# Design review: a nanobody against an Hsp20/alpha crystallin family protein

The target is an Hsp20/alpha crystallin family protein from Rhodobacterales; the sequence shown may be one domain of it.

Target sequence: MKDEAELCRDWVEIHEESGGDVMVFRPSSDILPPSRRVRRRLELASSGAATGKAAGPNDAPVAESAGSWSREGRTLHVALPGWSGDYDISELTDDRLVLKKR

Starting nanobody, with residues numbered sequentially along the chain: EVQLVESGGGLVQPGGSLRLSCAASGRTDSLHMMAWFRQAPGQEREFVAGIFWFGGNTLYADSVRGRFTNSRDNSKNTLYLQMNSLRAEDTAVYYCAAAKKPVILDNIKASDFDYWGQGTLVTVSS

This is the structural model for those sequences.
């Protein structure tokens, strides 16, 4: 089982690798491919707080939202606008997070 | 199940201080967040302060930020609300509440919470 510290990161969605109920993330510290749109971000804090950032409508500034999360084994529970749900943690490494929405 | 019992309410003058306690019992190891809500006559319950149960980070409604301090003592399964610089508009029944699951923080609502105490009355009056 991977360390909780690896999960508590500022994650950037790699929409090119995401599809269906699967979402792929890399840490915000990584060098990421160029994107025509602002990538969504999901920050998970060790306190249980979660922060989401997404492009606003019509190229408006990034909308920011606040919520919380918890983990139960391989299940991630998220309450955050645009992200709410239960997810399976399919992969978790120091440079990659893959979630599958249940 | 979780049982919550508030105490510490009473009558206090404006500018005064009061400390509320919420004793939690039962399956508290499953809790995500505890919070204080308050309800004035004719009003809905409103969020006052919250704390992530195991992480300990605190949240405050704008109306109480800087005056109220939320804290916990895990050795006693007790949540505290230290209320300073009390004002007449703080008069309310104060409720302790607990949530099992994550809560959206942009708009914390009473409906997000699963367990409730019976309340303790705080009256701020000359």

Every structure and every binding outcome below was computed by scoring modelled interfaces; none was measured.

## 1. His32 to Phe

Against the target, the His32 to Phe variant, changed in CDR1, was predicted to perform better than the starting design. The binder's His32 had hydrogen-bonded to the target's Ser68 and rested against it. Phe32 gave up that hydrogen bond but spread its contacts over Ser68, Trp69 and Ser70. A plausible reason is that a nonpolar aromatic ring suits a surface that includes Trp69 better than the more polar imidazole does. Phe32 was carried forward.

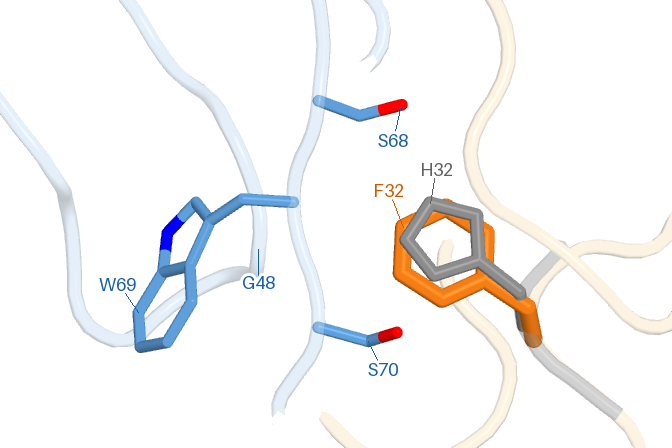
Close-up of His32 to Phe, with the old side chain in gray, the new one in orange and the target's Gly48, Ser68, Trp69 and Ser70 in blue. In every panel, a dashed line is a polar contact in that particular model; a bond that most other predictions lack is treated as absent in the text.

## 2. Phe52 to Ser

The binder with Phe52 to Ser, a CDR2 substitution, was predicted to bind the target far less avidly than the best design so far. Phe52 had covered the target's Ser47, Gly48, Ala49 and Ser68. With Ser52, the model no longer gave a dependable placement, so the new contacts cannot be read. Serine is small and polar, and it probably could not replace the nonpolar bulk that phenylalanine had supplied. Phe52 was kept.

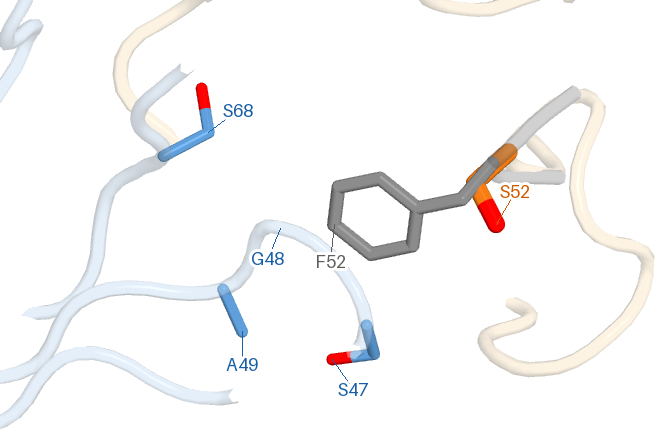
Close-up of Phe52 to Ser, with the target's Ser47, Gly48, Ala49 and Ser68.

## 3. Leu105 to Pro

Our calculations indicated that Leu105 to Pro, in CDR3, strongly disfavored complex formation with the target. Leu105 had paired backbone to backbone with the target's Ala66 through a hydrogen bond, while also packing against Ala66 and Gly67. The variant's interface could not be modelled with confidence. Proline's ring restricts the backbone and leaves it one fewer hydrogen-bonding group, so the pairing with Ala66 was probably harder to keep. Leu105 stayed in the best design.

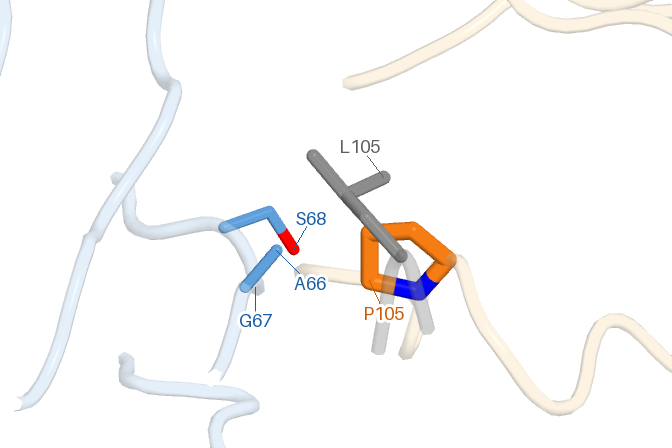
Close-up of Leu105 to Pro, with the target's Ala66, Gly67 and Ser68.

## 4. Phe32 to Ile and Ile104 to Val

Phe32 to Ile in CDR1, together with Ile104 to Val in CDR3, was instructive because the pair was predicted to impair binding to the target severely. In the best design so far, Phe32 lay on the target's Ser68, Trp69 and Ser70, and Ile104 on Ala79, Leu80 and Pro81. The variant had no trustworthy modelled interface to compare. Both substitutions removed nonpolar bulk, which may have left each area less well filled, but the pair does not show which loss mattered more. Neither was adopted.

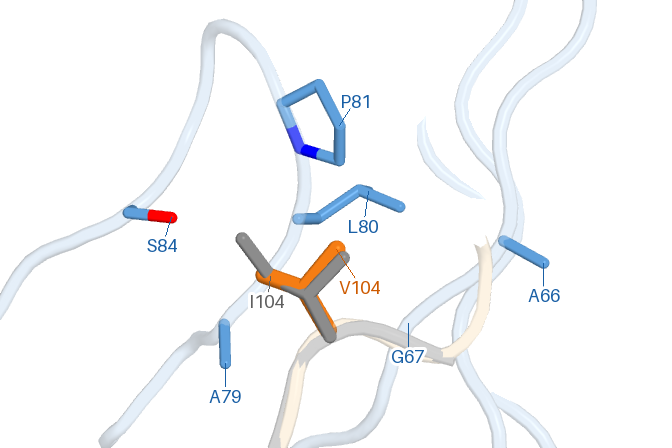
Close-up of Ile104 to Val, with the target's Ala66, Gly67, Ala79, Leu80, Pro81 and Ser84.

## 5. Phe52 to Tyr, Ile104 to Leu and Leu105 to Ile

To sum up Phe52 to Tyr in CDR2, with Ile104 to Leu and Leu105 to Ile in CDR3, in two words, the prediction was "far worse". Phe52 had packed on the target's Ser47, Gly48, Ala49 and Ser68; Ile104 on Ala79, Leu80 and Pro81; and Leu105 on Ala66 and Gly67, with its backbone bonded to Ala66. Where the replacements would sit remained uncertain. On paper these are mild changes: one added hydroxyl and two altered branching patterns. Shape may matter here as much as nonpolar character, but the trio cannot be separated. All three original residues were retained.

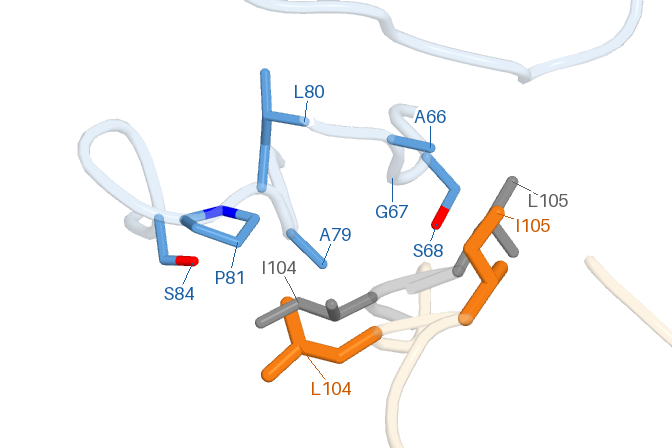
Close-up of Ile104 to Leu and Leu105 to Ile, with the target's Ala66, Gly67, Ser68, Ala79, Leu80, Pro81 and Ser84.

## 6. Asn57 to Tyr, Leu105 to Tyr and Asp106 to Leu

Against the target, the variant with Asn57 to Tyr in CDR2, plus Leu105 to Tyr and Asp106 to Leu in CDR3, was predicted to perform far worse than the best design so far. Asn57 had made a modest contact with the target's Ser47. Leu105 and Asp106 each had a backbone hydrogen bond with Ala66, and Asp106 added a side-chain hydrogen bond to the Ala66 backbone while touching Ser65. The replacement contacts were unresolved. Leucine's side chain cannot form a hydrogen bond, which may have contributed, though the blame cannot be divided among the three. The best design was unchanged.

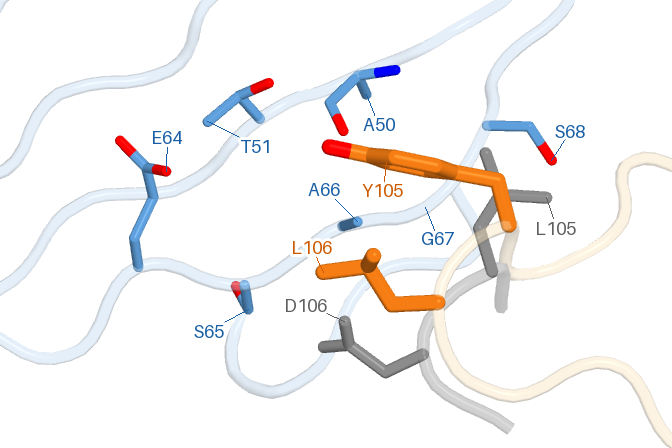
Close-up of Leu105 to Tyr and Asp106 to Leu, laid onto the earlier design's pose, with the target's Ala50, Thr51, Glu64, Ser65, Ala66, Gly67 and Ser68.

## 7. Leu31 to Ile and Lys101 to Arg

The binder with Leu31 to Ile in CDR1 and Lys101 to Arg in CDR3 was predicted to bind the target more avidly than the best design so far. Neither original residue had a lasting contact with the target, and Ile31 did not acquire one. Arg101, however, formed a salt bridge with the target's Asp86. That pairing of opposite charges may have helped, although the two substitutions were not tested apart. Both were carried forward.

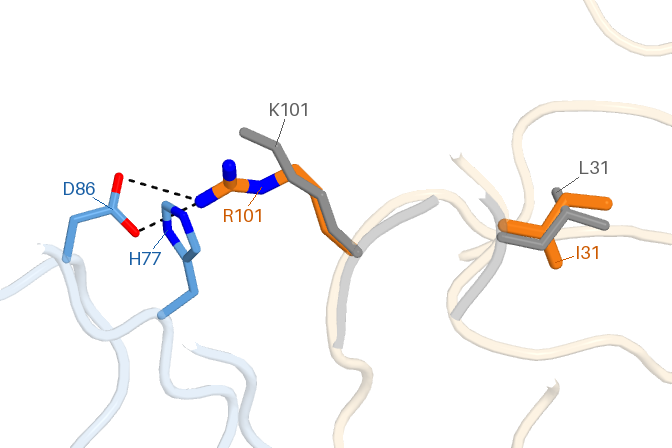
Close-up of Lys101 to Arg and Leu31 to Ile, with the target's His77 and Asp86.

## 8. Pro102 to Gln

Our calculations indicated that Pro102 to Gln, in CDR3, strongly disfavored complex formation with the target. Pro102 had nestled against the target's Ser68, Trp69, Ser70 and His77. No reliable arrangement emerged for Gln102. The likely difficulty is polarity: glutamine puts a flexible amide where a compact nonpolar side chain had been packing. Pro102 was kept.

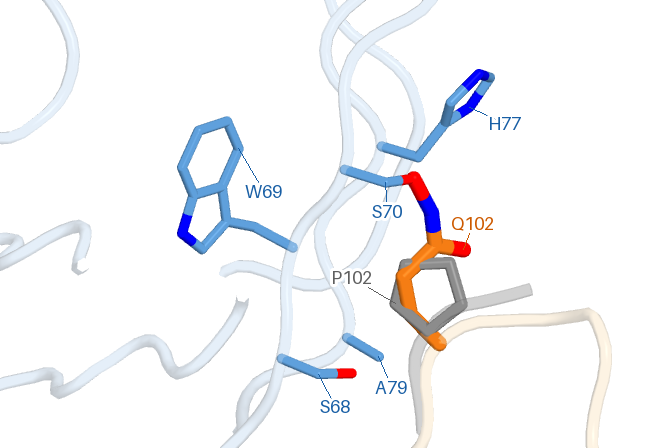
Close-up of Pro102 to Gln, with the target's Ser68, Trp69, Ser70, His77 and Ala79.

## 9. Phe32 to Trp, Arg101 to Pro and Leu105 to Ile

Phe32 to Trp in CDR1, combined with Arg101 to Pro and Leu105 to Ile in CDR3, deserves attention because it was predicted to impair binding to the target badly. The best design so far had Phe32 on the target's Ser68, Trp69 and Ser70, Arg101 in a salt bridge with Asp86, and Leu105 joined to Ala66 and packed on Gly67. The new contacts could not be established. Proline carries no charge, so it could not have kept the salt bridge; that may be part of the loss, but the larger Trp32 and reshaped Ile105 are not excluded. The step was set aside.

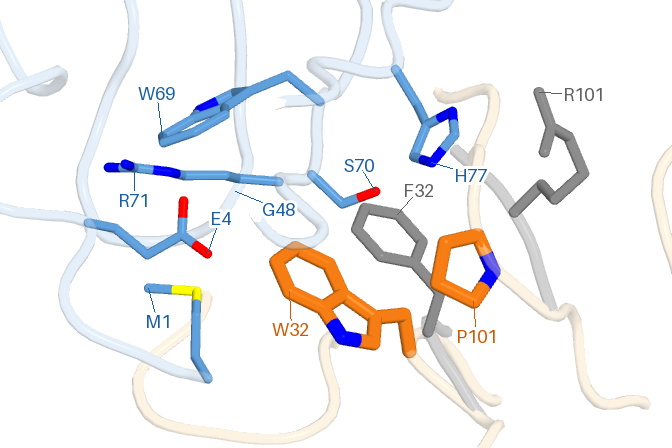
Close-up of Phe32 to Trp and Arg101 to Pro, laid onto the earlier design's pose, with the target's Met1, Glu4, Gly48, Trp69, Ser70, Arg71 and His77.

## 10. Phe32 to His, Pro102 to Gln and Leu105 to Phe

For Phe32 to His in CDR1, with Pro102 to Gln and Leu105 to Phe in CDR3, the summary was again a prediction of "far worse". Phe32 and Pro102 had both packed against the target's Ser68, Trp69 and Ser70, with Pro102 also reaching His77; Leu105 had held Ala66 and Gly67. The model offered no firm replacement for these contacts. Gln102 alone had already brought a large predicted loss, so its polarity probably weighed here too. What His32 and Phe105 added cannot be judged. The previous residues remained.

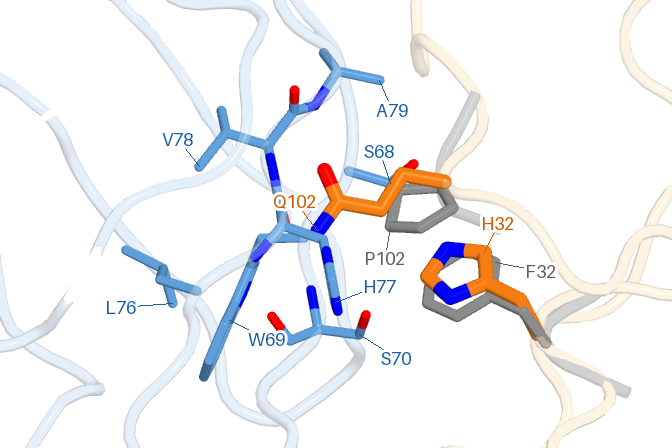
Close-up of Pro102 to Gln and Phe32 to His, laid onto the earlier design's pose, with the target's Ser68, Trp69, Ser70, Leu76, His77, Val78 and Ala79.

## 11. Phe32 to Tyr, Pro102 to Ala and Leu105 to Ala

Against the target, the variant with Phe32 to Tyr in CDR1, and Pro102 to Ala and Leu105 to Ala in CDR3, was predicted to perform far worse than the best design so far. The original trio had spanned the target from Ala66 and Gly67, under Leu105, to Ser68, Trp69, Ser70 and His77, under Phe32 and Pro102. The altered interface was too uncertain to interpret. Two alanines meant less side chain to pack, a possible cause, but Tyr32 changed at the same time. None of the three was adopted.

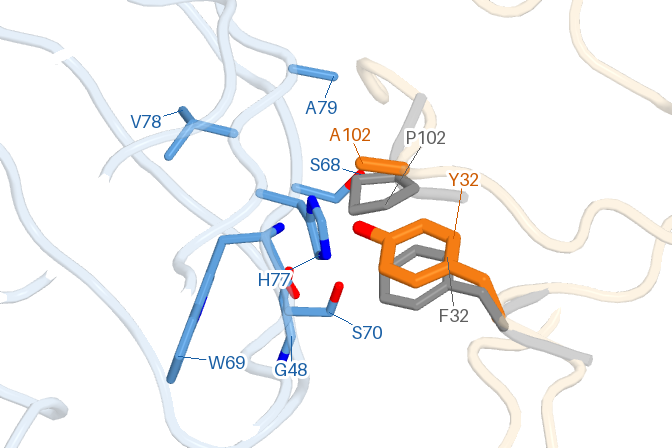
Close-up of Phe32 to Tyr and Pro102 to Ala, laid onto the earlier design's pose, with the target's Gly48, Ser68, Trp69, Ser70, His77, Val78 and Ala79.

## 12. Phe32 to Lys and Leu105 to Met

The binder with Phe32 to Lys in CDR1 and Leu105 to Met in CDR3 was predicted to bind the target far less avidly than the best design so far. Phe32 had lain on the target's Ser68, Trp69 and Ser70, and Leu105 on Ala66 and Gly67, with its backbone bond to Ala66. Nothing definite can be said about the new contacts. Replacing a nonpolar ring with a flexible charged chain was the sharper chemical change and may have hurt more, but no single-residue variant confirms it. Phe32 and Leu105 stayed.

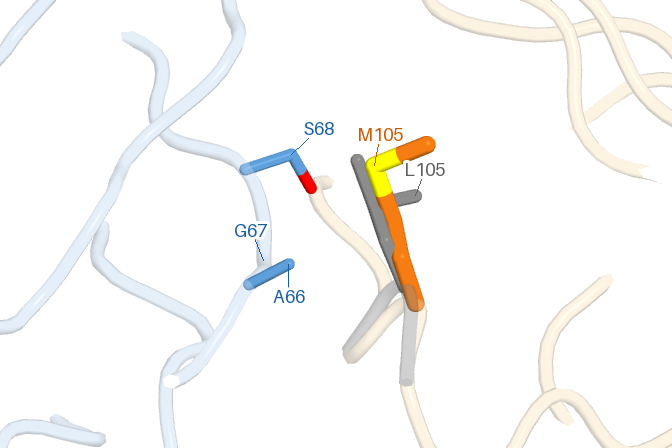
Close-up of Leu105 to Met, with the target's Ala66, Gly67 and Ser68.

## 13. Ile104 to Trp

Our calculations indicated that Ile104 to Trp, in CDR3, strongly disfavored complex formation with the target. Yet Trp104 kept Ile104's contacts with the target's Ala79, Leu80 and Pro81, and gained a hydrogen bond to Ser84. The listed contacts therefore do not explain the drop. Tryptophan's much greater size may have strained the fit in ways they do not reveal. Ile104 was retained.

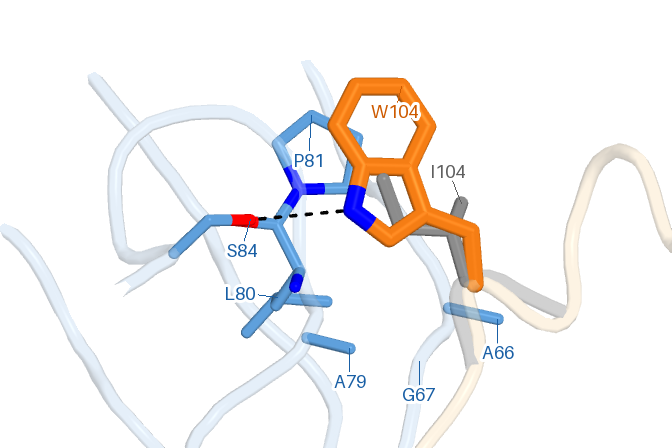
Close-up of Ile104 to Trp, with the target's Ala66, Gly67, Ala79, Leu80, Pro81 and Ser84.

## 14. Asp106 to Thr and Ala110 to Pro

Asp106 to Thr with Ala110 to Pro, both in CDR3, is useful to study because the pair was predicted to impair binding to the target, though less drastically than many earlier steps. Thr106 kept the backbone hydrogen bond with the target's Ala66 and still packed there. It lost Asp106's side-chain hydrogen bond to the Ala66 backbone and its contact with Ser65. Those losses offer a reasonable explanation, but Pro110, which like Ala110 had no stable target contact, could have acted indirectly. Neither substitution was kept.

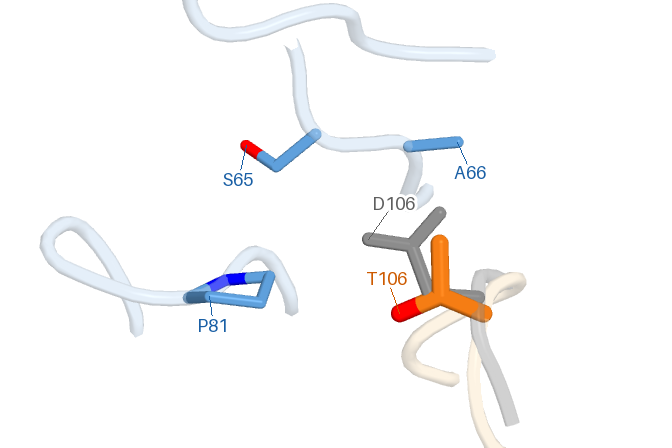
Close-up of Asp106 to Thr, with the target's Ser65, Ala66 and Pro81.

## 15. Phe52 to Ile, Gly55 to Ser and Asn57 to Tyr

In a word, the prediction for Phe52 to Ile, Gly55 to Ser and Asn57 to Tyr, all in CDR2, was "better" than the best design so far. Ile52 kept only the contact with the target's Gly48, losing Ala49 and Ser68. Around it, contacts grew: Ser55's side chain hydrogen-bonded to the Ser47 backbone, Tyr57 touched Ala49 as well as Ser47, and the unchanged Phe54 now packed on Ser47 and Gly48. These gains probably outweighed the smaller reach of Ile52, though the three substitutions were not separated. All were carried forward.

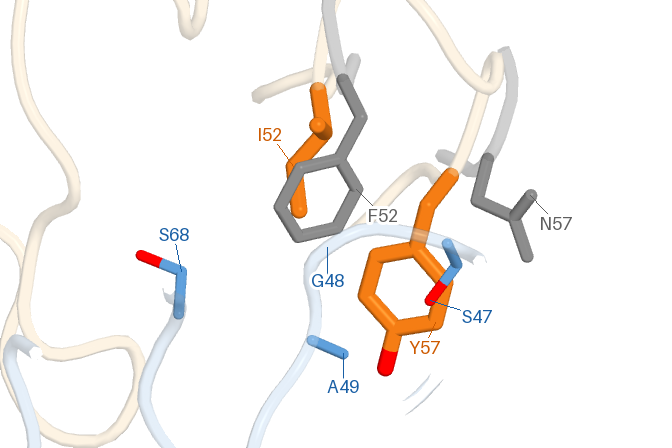
Close-up of Phe52 to Ile and Asn57 to Tyr, with the target's Ser47, Gly48, Ala49 and Ser68.

## 16. Pro102 to Val

Against the target, the Pro102 to Val variant, changed in CDR3, was predicted to perform about on par with the best design so far. Val102 held the contacts with the target's Ser68, Trp69, Ser70 and His77 and added Val78 and Ala79. Meanwhile, Arg101 lost its salt bridge with Asp86. The extra nonpolar packing may have offset the lost charge pairing. With no clear gain, Pro102 stayed.

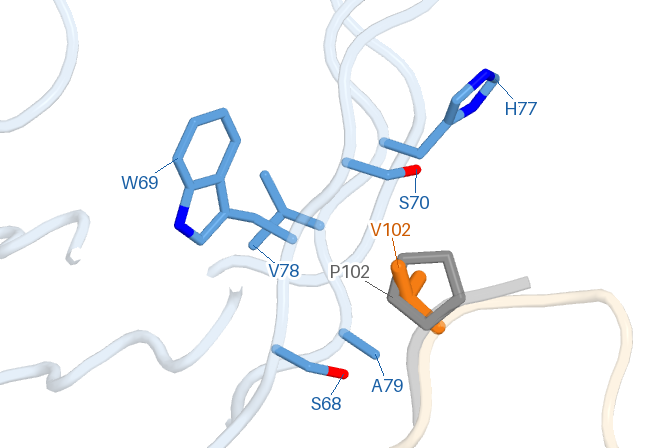
Close-up of Pro102 to Val, with the target's Ser68, Trp69, Ser70, His77, Val78 and Ala79.

## The best design overall

The design from step 15 finished as the best, and it was predicted to bind far better than the starting nanobody. It carries Ile31, Phe32, Ile52, Ser55, Tyr57 and Arg101.

Final sequence: EVQLVESGGGLVQPGGSLRLSCAASGRTDSIFMMAWFRQAPGQEREFVAGIIWFSGYTLYADSVRGRFTNSRDNSKNTLYLQMNSLRAEDTAVYYCAAAKRPVILDNIKASDFDYWGQGTLVTVSS

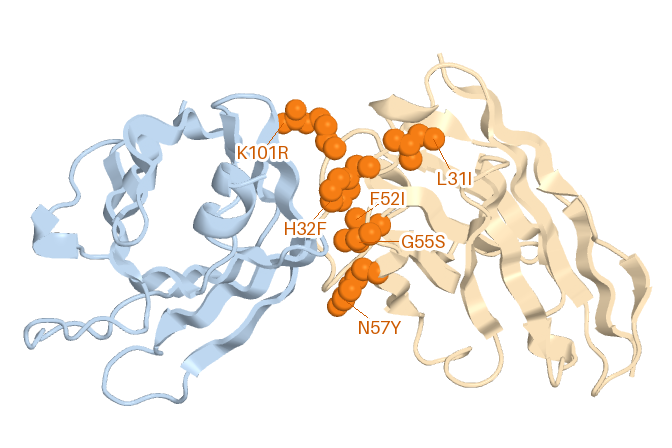
The whole final complex, with the target in pale blue, the binder in pale orange and the side chains that differ from the start as orange spheres.

## What this target wants from a binder

The predictions favor a CDR3 that keeps its backbone pairing with the target: Val103 with Ser68, and Leu105 and Asp106 with Ala66. At 105, leucine is the safest choice. Proline failed alone in the predictions; the other replacements failed only in combinations, so their individual costs are unknown. At 106, the predictions favor a side chain that can hydrogen-bond to the Ala66 backbone, as aspartate does, with some doubt because both alternatives came with other changes.

Beside Trp69, they favor phenylalanine at 32, which beat histidine directly. Position 102 wants a compact nonpolar residue: proline and valine were nearly equal, while glutamine was strongly disfavored. At 104, isoleucine suits Ala79, Leu80 and Pro81; avoid tryptophan, and treat valine and leucine cautiously, since neither was tested alone.

In CDR2, the predictions favor nonpolar bulk at 52 over serine. Isoleucine worked there alongside Ser55 and Tyr57, which strengthened contacts around Ser47 and Ala49; that trio is best kept together until its members are tested singly. Arginine at 101 can pair with Asp86, but this looks helpful rather than essential, since the Val102 variant lost the salt bridge without a clear predicted penalty.